An antibody approaching this site on the NifU-like protein from Bacillota faces a mixed chemical problem: nonpolar helix and strand surfaces lie among acidic side chains, and covering the former risks stripping water from the latter. All structures here are computed, and each change in binding reflects how a structure prediction model rates the variant's interface, with nothing measured.

Target sequence: MENIDIIQQIKDTLDKIRPFIVRDGGDIEFSRFDEKSGIVYIKFLGACVGCGMIDDTLSLGISTILQEEVPGVTKVEIDPDSIPPAINDFNFEDLN

Starting antibody Fv: VH: QVQLQQSGPELVRPGASVKISCKASGYTKRFRIFNWVKQRPGQGLEWIGWILERFDETKYNEKFKGKATLTVDKSSSTAFMQLSSLTSEDSAVYFCATLGDRYLDYWGQGTTVTVSS VL: DIVMTQAAFSNPVTLGTSASISCRSSKSIEASFGQILLYWYLQRPGQSPQLLIYRVSNRASGVPDRFSGSGSGTDFALRISRVEAEDVGVYYCGQASPHSTTFGTGTKLELK

Predicted starting complex, target first:
């Protein structure tokens, strides 16, 4: 596969993961790929952003799957621009 | 409430195989990773590997490749570990555990495997 | 391979005083997503390990606030203020990554 196809491989792999995140009221989105470092940046959207709902099992699972499925991916990071400035002190689940 | 219930103690002979189980109940998260951990008497914790339930994806500590085989039965939320070609070095307590689920860890009660000649 | 090193014993402590337990990794353990997946566990005699601290400094649910974690780079510590009898046991640090999970060698906390 050519290097141009690596971004499509990343997106296809994330689409396999999305159903498990959407059921919990969140979403994930590809942001960018740094070709030199092999780092994929993703955005977490919805209820899990900024509230600490992204647990270690989910992040470990996403990272493992991307690194196994897409040659050239070395690490997965959260795009710093995806963290909403107003939400990090508030968790709607705590108001239950 | 979440429980990881492991199968009972095993007494086995050298050279045999054993398969131990870990059943999750009350565990509603759909993206589950089951870890297996060995602890010999008076010794520390040693990670064997994990299995990602939904995708049957596994990762092994290199030391345990060929010794341990991890599987899962999704219909019963039961993870399994088979240990092959048993020696006295395999006598230990074996734990299953989930890591970081909503900032909680759940550990099974442990399964004692005793390999006796 | 990442090696997580702990001293085998803490200094014996008197009830109600502080204890500190150190953990050192052989190399940086920053995982994906910018997280340091460094955990602290307590194993009381005859029991399964119990999670105390996740991601360096966050207390697990139900863990008293006298437990705190800190560290960065390769050096991490668990601090226990006002040690109680039920705190006796072996403390393990652990790291998780997409490639492996590694436990420290364990530090036994003893009372005087």
């Amino acid at each position: 596969m050519e290097n141009i196809d690596i971004i499509q491989q990343i997106k296809d792999t994330l689409d396999k993961i999305r159903p498990f995140i959407v059921r919990d009221g969140g979403d994930i989105e590809f942001s960018r790929f740094d070709e030199k470092s092999g780092i994929v940046y993703i955005k977490f959207l919805g209820a899990c952003v900024g509230c600490g709902m992204i647990d270690d099992t989910l992040s470990l699972g996403i990272s493992t799957i991307l690194q196994e499925e897409v040659p050239g991916v070395t690490k997965v990071e959260i795009d710093p621009d995806s963290i909403p400035p107003a939400i990090n002190d508030f968790n709607f689940e705590d108001l239950n | 409430q979440v429980q990881l219930q492991q199968s009972g103690p095993e007494l086995v002979r050298p050279g045999a195989s054993v398969k131990i189980s870990c059943k999750a109940s009350g565990y509603t998260k759909r993206f589950r990773i089951f870890n297996w951990v060995k602890q010999r008497p008076g010794q520390g914790l040693e990670w064997i590997g994990w299995i990602l339930e939904r995708f049957d994806e596994t990762k092994y500590n290199e030391k345990f490749k060929g010794k341990a085989t991890l599987t899962v039965d999704k219909s019963s939320s039961t993870a399994f570990m088979q240990l092959s070609s048993l020696t006295s070095e395999d006598s230990a307590v074996y734990f299953c555990a989930t890591l970081g689920d909503r900032y909680l860890d759940y550990w099974g009660q442990g399964t004692t495997v005793t390999v006796s000649s | 391979d990442i090696v997580m090193t702990q001293a085998a014993f803490s200094n014996p402590v008197t009830l109600g005083t502080s204890a500190s337990i150190s953990c050192r990794s052989s190399k940086s353990i920053e995982a994906s997503f910018g997280q340091i997946l460094l955990y602290w566990y307590l194993q009381r005699p005859g029991q399964s390990p119990q999670l105390l601290i996740y991601r360096v400094s966050n207390r697990a649910s139900g863990v008293p606030d006298r437990f705190s974690g800190s560290g960065s780079g390769t050096d991490f510590a668990l601090r226990i203020s006002r040690v109680e009898a039920e705190d006796v046991g072996v403390y393990y640090c652990g790291q998780a990554s997409p490639h492996s999970t590694t436990f420290g060698t364990g530090t036994k906390l003893e009372l005087k």

Numbering is sequential along each chain. Antibody residues are marked HC (heavy chain) or LC (light chain), and unmarked residues belong to the target. Each variant is built on, and compared with, the running best, initially the starting design.

## Variant 1

HC Arg54Lys + LC Arg55Lys + LC Pro98Ser is predicted to weaken binding greatly, leaving no reliable pose. In the running best, HC Arg54 rests against Phe20, LC Arg55 forms a salt bridge with Asp56, and LC Pro98 covers helix residues Leu60, Ser63, Thr64 and Gln67. Lysine keeps the charge but lacks arginine's flat guanidinium, while serine gives up proline's rigidity. Any of these could matter.

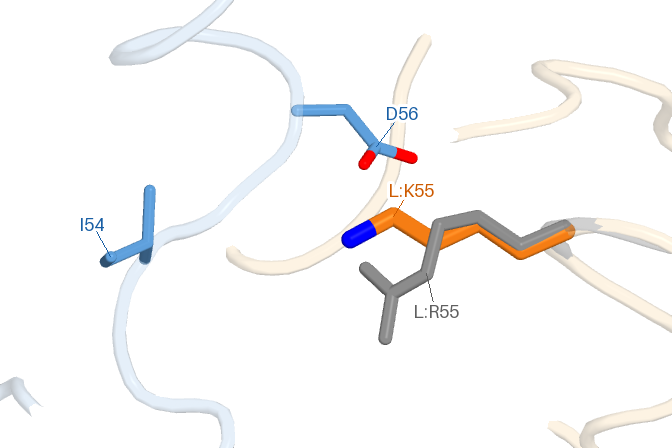
LC Arg55Lys, overlaid on the earlier pose near Ile54 and Asp56, with the old side chain gray, the new one orange and target residues blue. The close-ups each come from a single predicted structure, whose polar contacts are dashed; the discussion ignores those that don't recur across predictions.

## Variant 2

With HC Arg54Tyr + LC Glu30Trp + LC Phe33His, predicted binding is sharply reduced. LC Phe33, in CDR-L1, normally sits between helix and strands, against Ile42, Phe44, Ser59, Ile62, Val76 and Ile78. Polar histidine probably suits this greasy pocket poorly, although the uncertain pose and accompanying mutations prevent firm attribution.

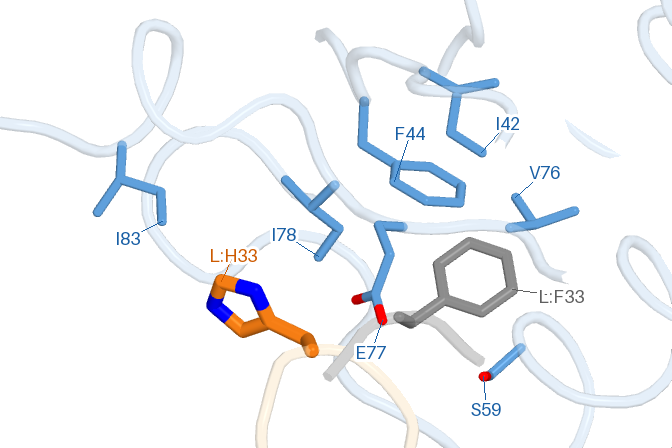
LC Phe33His with Ile42, Phe44, Val76 and Ile78.

## Variant 3

HC Arg54Glu + LC Ser97Asn is predicted to be tolerated, with essentially no change, and is not retained. HC Glu54 still lies against Phe20 and removes a like-charge approach to Arg23, while HC Arg30 gains contact with Phe20. LC Asn97, like the serine, only grazes Leu60. A positive charge at HC position 54 thus appears dispensable.

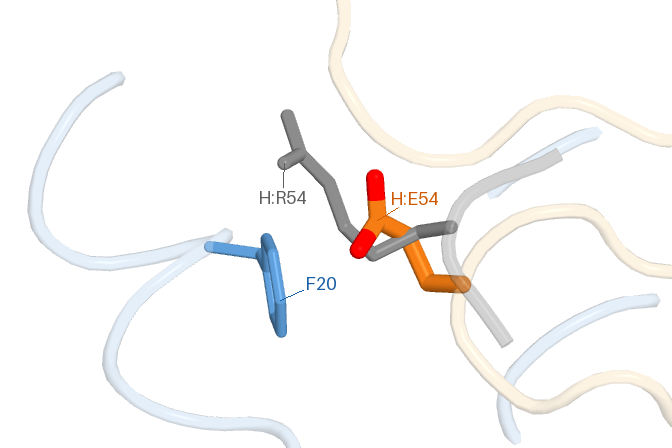
HC Arg54Glu beside Phe20.

## Variant 4

HC Lys59Ile + HC Asp101Ser + LC Phe33Val is predicted to be severely damaging, and the model cannot place the antibody reliably. Isoleucine cannot reproduce the HC Lys59 salt bridge to Glu68, and valine probably underfills the LC Phe33 pocket. Any relief from removing HC Asp101's charge near Asp55 is masked.

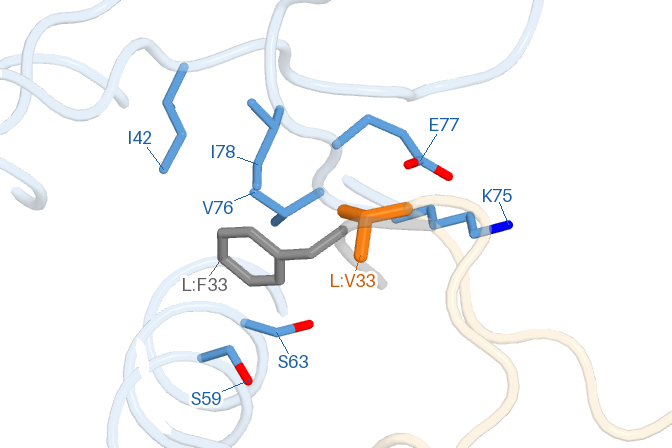
LC Phe33Val, overlaid on the earlier pose near Ile42, Val76 and Ile78.

## Variant 5

For HC Tyr103Ser alone, predicted binding is greatly reduced. This CDR-H3 tyrosine has no consistent target contact in the running best, so contacts do not explain the result. Its ring may support the loop or the pairing of the chains.

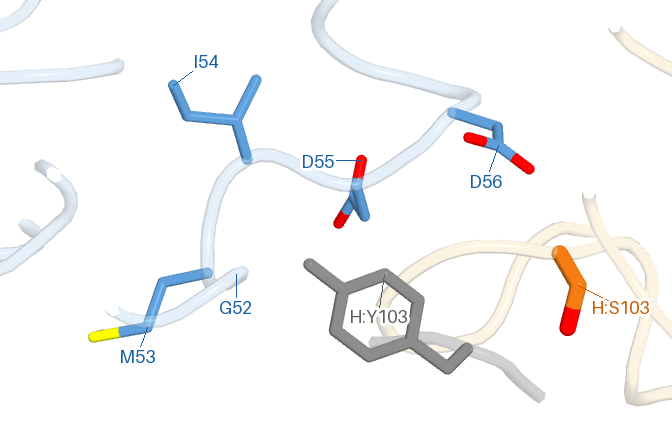
HC Tyr103Ser, overlaid on the earlier pose near Met53, Ile54, Asp55 and Asp56.

## Variant 6

LC Tyr39Phe is predicted to weaken binding markedly, with no dependable pose remaining. The tyrosine both contacts Asp56 and hydrogen-bonds to it. Because only the hydroxyl is removed, that bond appears important, plausibly compensating the carboxylate for lost water.

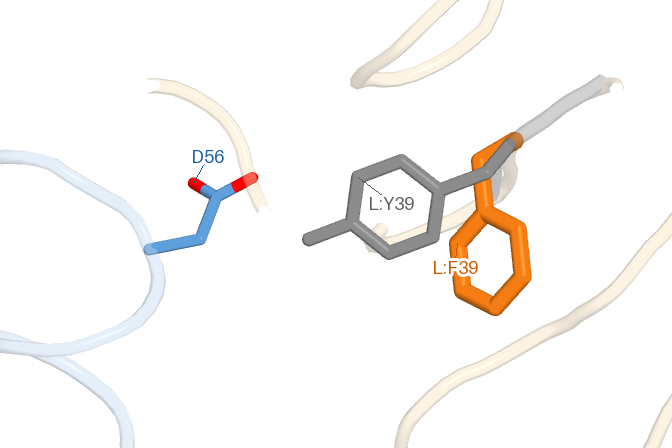
LC Tyr39Phe, overlaid on the earlier pose beside Asp56.

## Variant 7

The combination HC Phe31Leu + HC Glu57Met + LC Arg55Ile is predicted to be highly damaging. HC Phe31, in CDR-H1, lies among Phe20, Leu58, Gly61 and Ile65, which leucine may cover less fully. LC Ile55 cannot pair with Asp56. These losses could outweigh removing the HC Glu57 charge near Glu68, but no trustworthy pose is available to check.

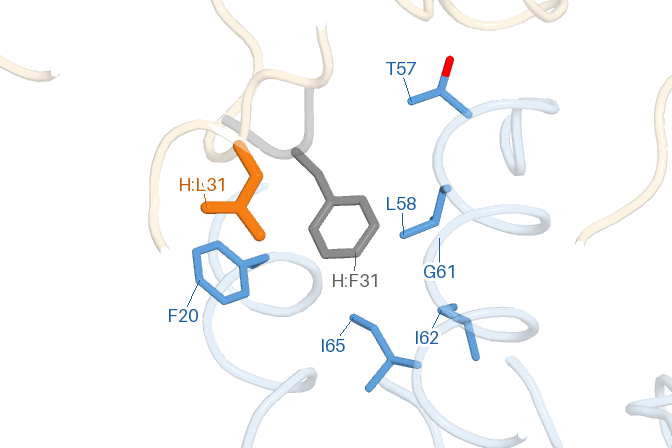
HC Phe31Leu, overlaid on the earlier pose near Phe20, Leu58, Gly61 and Ile65.

## Variant 8

After LC Phe33Leu + LC Gly34Leu, predicted binding is reduced and the pose is uncertain. Originally, the LC Phe33 and LC Gly34 backbones hydrogen-bond to strand residues Val76 and Glu77, respectively. Leucine keeps the pocket residue nonpolar but changes its shape, and replacing glycine may strain the loop.

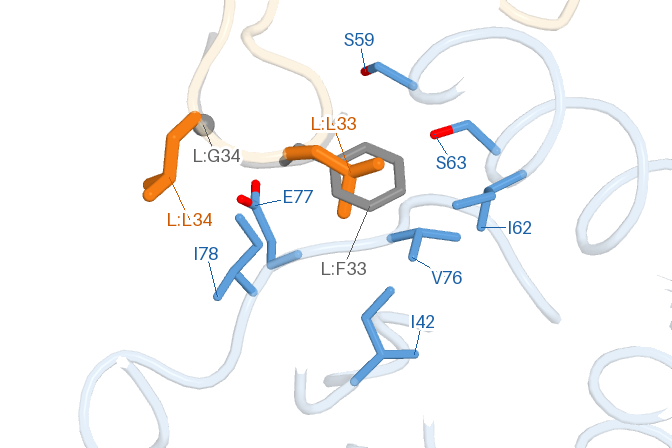
LC Phe33Leu + LC Gly34Leu with Ile42, Ile62, Val76, Glu77 and Ile78.

## Variant 9

LC Glu30Val + LC Ser97Thr is predicted to weaken binding substantially. The original residues only brush Lys75 and Leu60, respectively, so contacts offer little explanation. Both replacements are beta-branched and might distort their loops.

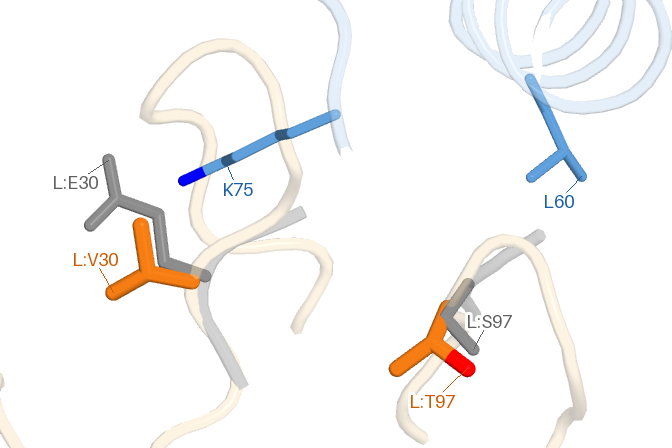
LC Glu30Val + LC Ser97Thr, overlaid on the earlier pose near Leu60 and Lys75.

## Variant 10

With HC Lys29Ser + HC Asp101Glu + LC Gln35Ile, predicted binding is much reduced. Isoleucine forfeits the LC Gln35 hydrogen bond to Ser59, glutamate preserves the negative charge near Asp55, and HC Lys29 has no stable contact to lose. Without a reliable pose, the cause is unresolved.

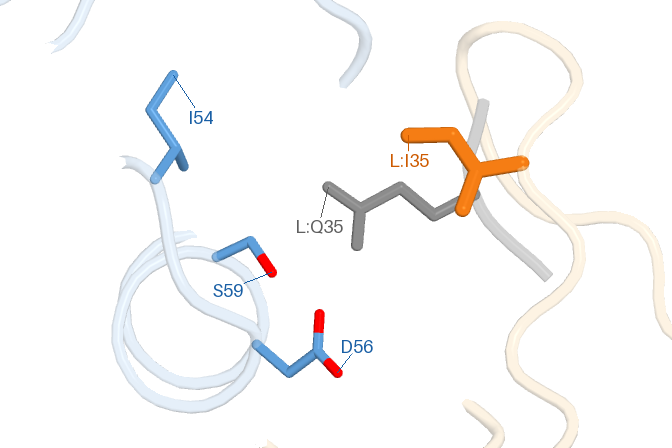
LC Gln35Ile, overlaid on the earlier pose near Ile54, Asp56 and Ser59.

## Variant 11

HC Ile33Phe is predicted to strengthen binding and becomes the running best. The isoleucine contacts Thr57 and Leu60, whereas phenylalanine lies over Leu60 and Gly61, and nearby HC Phe31 picks up Thr57. Glycine leaves an open patch on the helix, which a flat ring plausibly covers better.

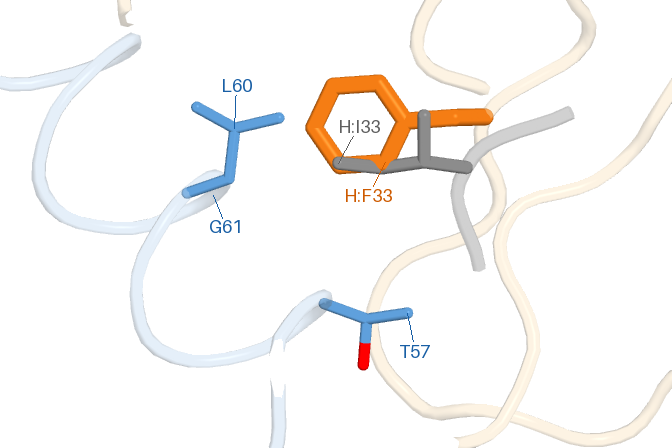
HC Ile33Phe with Thr57, Leu60 and Gly61.

## Variant 12

HC Phe31Leu + HC Phe55Leu + LC Arg55Gln is predicted to be strongly damaging, leaving the pose undefined. HC Phe31 now contacts Ile17, Thr57, Leu58, Gly61 and Ile65, while HC Phe55 covers Phe20 and Ile65. Shrinking both probably loosens this hydrophobic cluster, and neutral glutamine also sacrifices the Asp56 salt bridge.

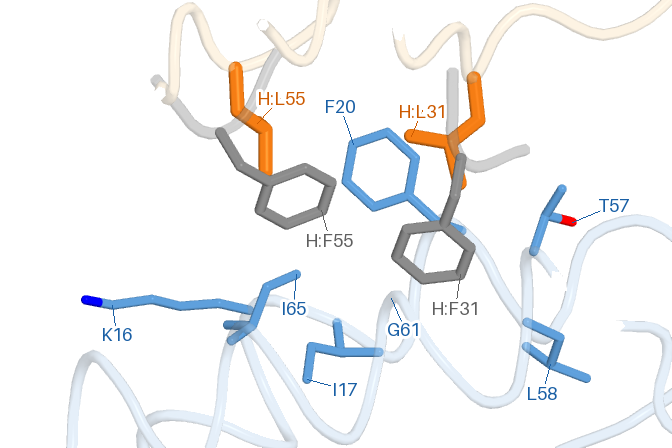
HC Phe31Leu + HC Phe55Leu, overlaid on the earlier pose near Ile17, Phe20, Leu58 and Ile65.

## Variant 13

Predicted binding is steeply reduced by HC Phe31Val + HC Arg102Lys + LC Pro98Ser, again without a credible pose. HC Arg102 only skims Asp56, so likelier causes are valine's short reach toward Ile17 and Leu58 or the loss of proline's fit against the helix.

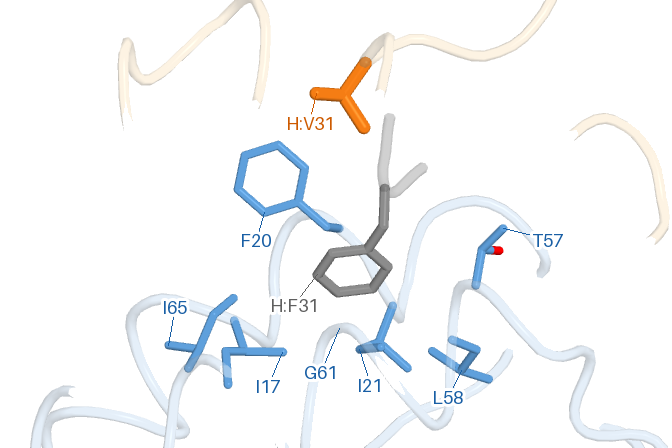
HC Phe31Val, overlaid on the earlier pose near Ile17, Phe20, Leu58 and Ile65.

## Variant 14

HC Glu57Ile + HC Asp101Glu is predicted to be advantageous, and both mutations enter the running best. In CDR-H2, HC Glu57 sits close to the like-charged Glu68 and Glu69. Isoleucine removes that repulsion, keeps contact with Glu68 and reaches Ile65. HC Glu101 no longer shows the close approach to Asp55 and forms a backbone-to-backbone hydrogen bond with Asp56. Either change may contribute.

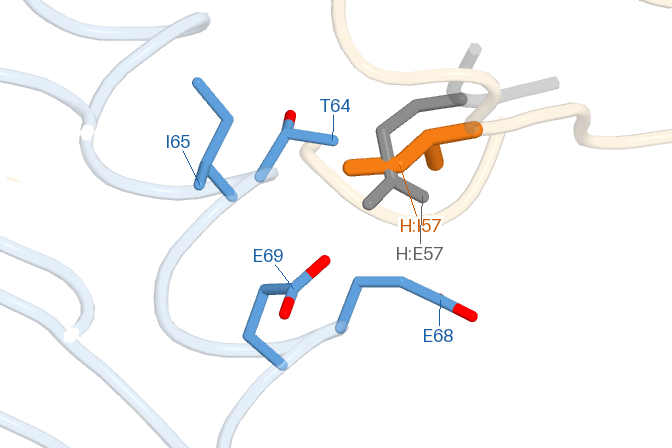
HC Glu57Ile with Thr64, Ile65, Glu68 and Glu69.

## Variant 15

With HC Lys29Tyr + LC Ser97Ala, predicted binding is essentially unchanged, and the running best stands. The tyrosine gains contact with Arg23, and LC position 97 remains marginal to Leu60. Elsewhere, LC Gln35 hydrogen-bonds to Ser59, but LC Ser32 loses its bond to Ser63 and LC Leu37 leaves Leu60. Gains and losses may cancel.

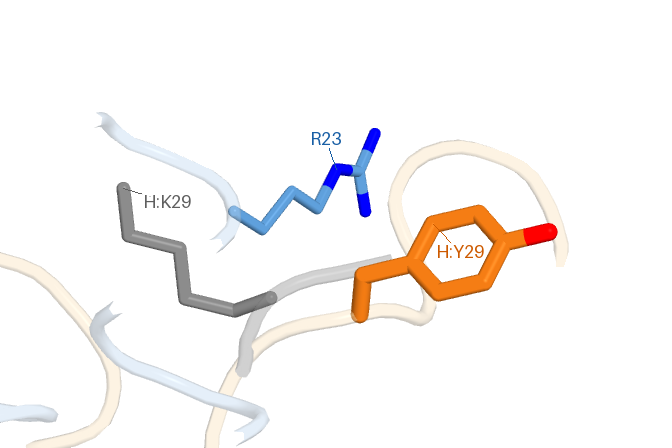
HC Lys29Tyr beside Arg23, with the earlier antibody overlaid on the new pose.

## Variant 16

For HC Leu99Asn + LC Gln35Ile + LC Thr101Ala, predicted binding is improved, and all three are carried forward. HC Asn99 settles against Thr57, which leucine scarcely reaches. LC Ile35 lightly touches Ser59 and Asn96, replacing a glutamine without steady contacts here, and LC position 101 still has none. HC Arg30 loses its Asp24 salt bridge and Leu58 contact, so contacts explain the gain only partly.

LC Gln35Ile and HC Asp101Glu, both in variant 10, are now in the running best. That earlier loss may therefore reflect HC Lys29Ser or the different background.

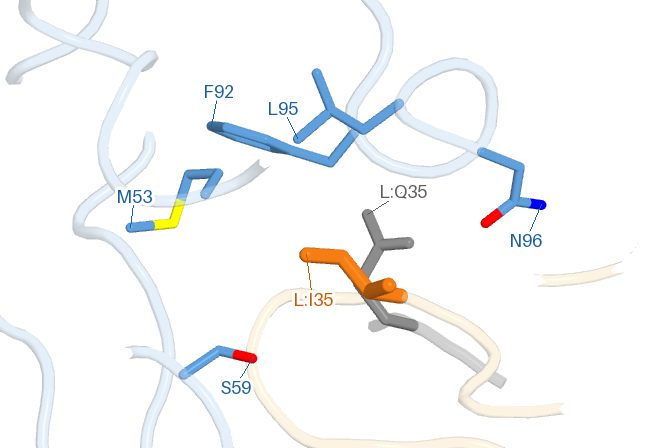
LC Gln35Ile with Met53, Ser59, Phe92, Leu95 and Asn96.

## Variant 17

HC Phe31Gln + LC Gly34Leu is predicted to weaken binding greatly. Phenylalanine packs among Ile17, Phe20, Leu58, Gly61 and Ile65, whereas polar glutamine only grazes Phe20, Thr57 and Ile65. LC position 34 shifts its faint contact from Glu77 and Glu93 to Ile83, and the hydrogen bonds from LC Ser32 to Ser63 and LC Phe33 to Val76 disappear. New polar contacts from HC Tyr27, HC Lys29 and HC Arg30 to Arg23, Asp24 and the Phe20 backbone apparently cannot compensate.

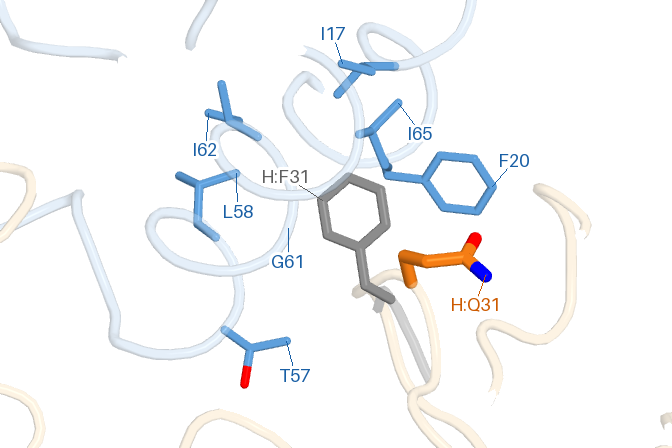
HC Phe31Gln with Ile17, Phe20, Leu58, Gly61 and Ile65.

## Final design and site preferences

Variant 16 is the overall best, with a confidently modelled interface and predicted binding greatly improved over the start. It carries HC Ile33Phe + HC Glu57Ile + HC Leu99Asn + HC Asp101Glu + LC Gln35Ile + LC Thr101Ala.

Final sequence: VH: QVQLQQSGPELVRPGASVKISCKASGYTKRFRFFNWVKQRPGQGLEWIGWILERFDITKYNEKFKGKATLTVDKSSSTAFMQLSSLTSEDSAVYFCATNGERYLDYWGQGTTVTVSS VL: DIVMTQAAFSNPVTLGTSASISCRSSKSIEASFGIILLYWYLQRPGQSPQLLIYRVSNRASGVPDRFSGSGSGTDFALRISRVEAEDVGVYYCGQASPHSATFGTGTKLELK

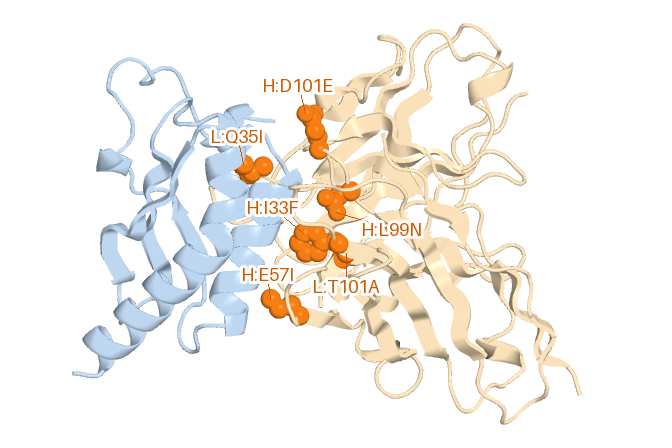
The final complex, with the target pale blue, the antibody pale orange and side chains that differ from the start as orange spheres.

The predictions favor aromatic coverage of the nonpolar surfaces: HC Phe31 and HC Phe55 around Phe20 and Ile65, HC Phe33 over Leu60 and Gly61, and LC Phe33 in the pocket between helix and strands. LC Gly34 and LC Pro98 appear worth keeping, perhaps for loop shape. Of these positions, only HC 33 is tested in isolation.

Acidic target residues appear to need complementary partners. Asp56 is met by the LC Tyr39 hydroxyl, LC Arg55 and HC Arg102, and Glu68 by HC Lys59, with nonpolar HC Ile57 alongside. HC position 54 and LC position 97 accept some substitutions.

The predictions argue against smaller or polar residues at HC 31 and LC 33, removing hydrogen-bond donors from Asp56 and, more tentatively, placing an acid beside Glu68 and Glu69. They also favor keeping HC Tyr103, which touches Leu60 in the final model but is sensitive to mutation even when it shows no steady target contact.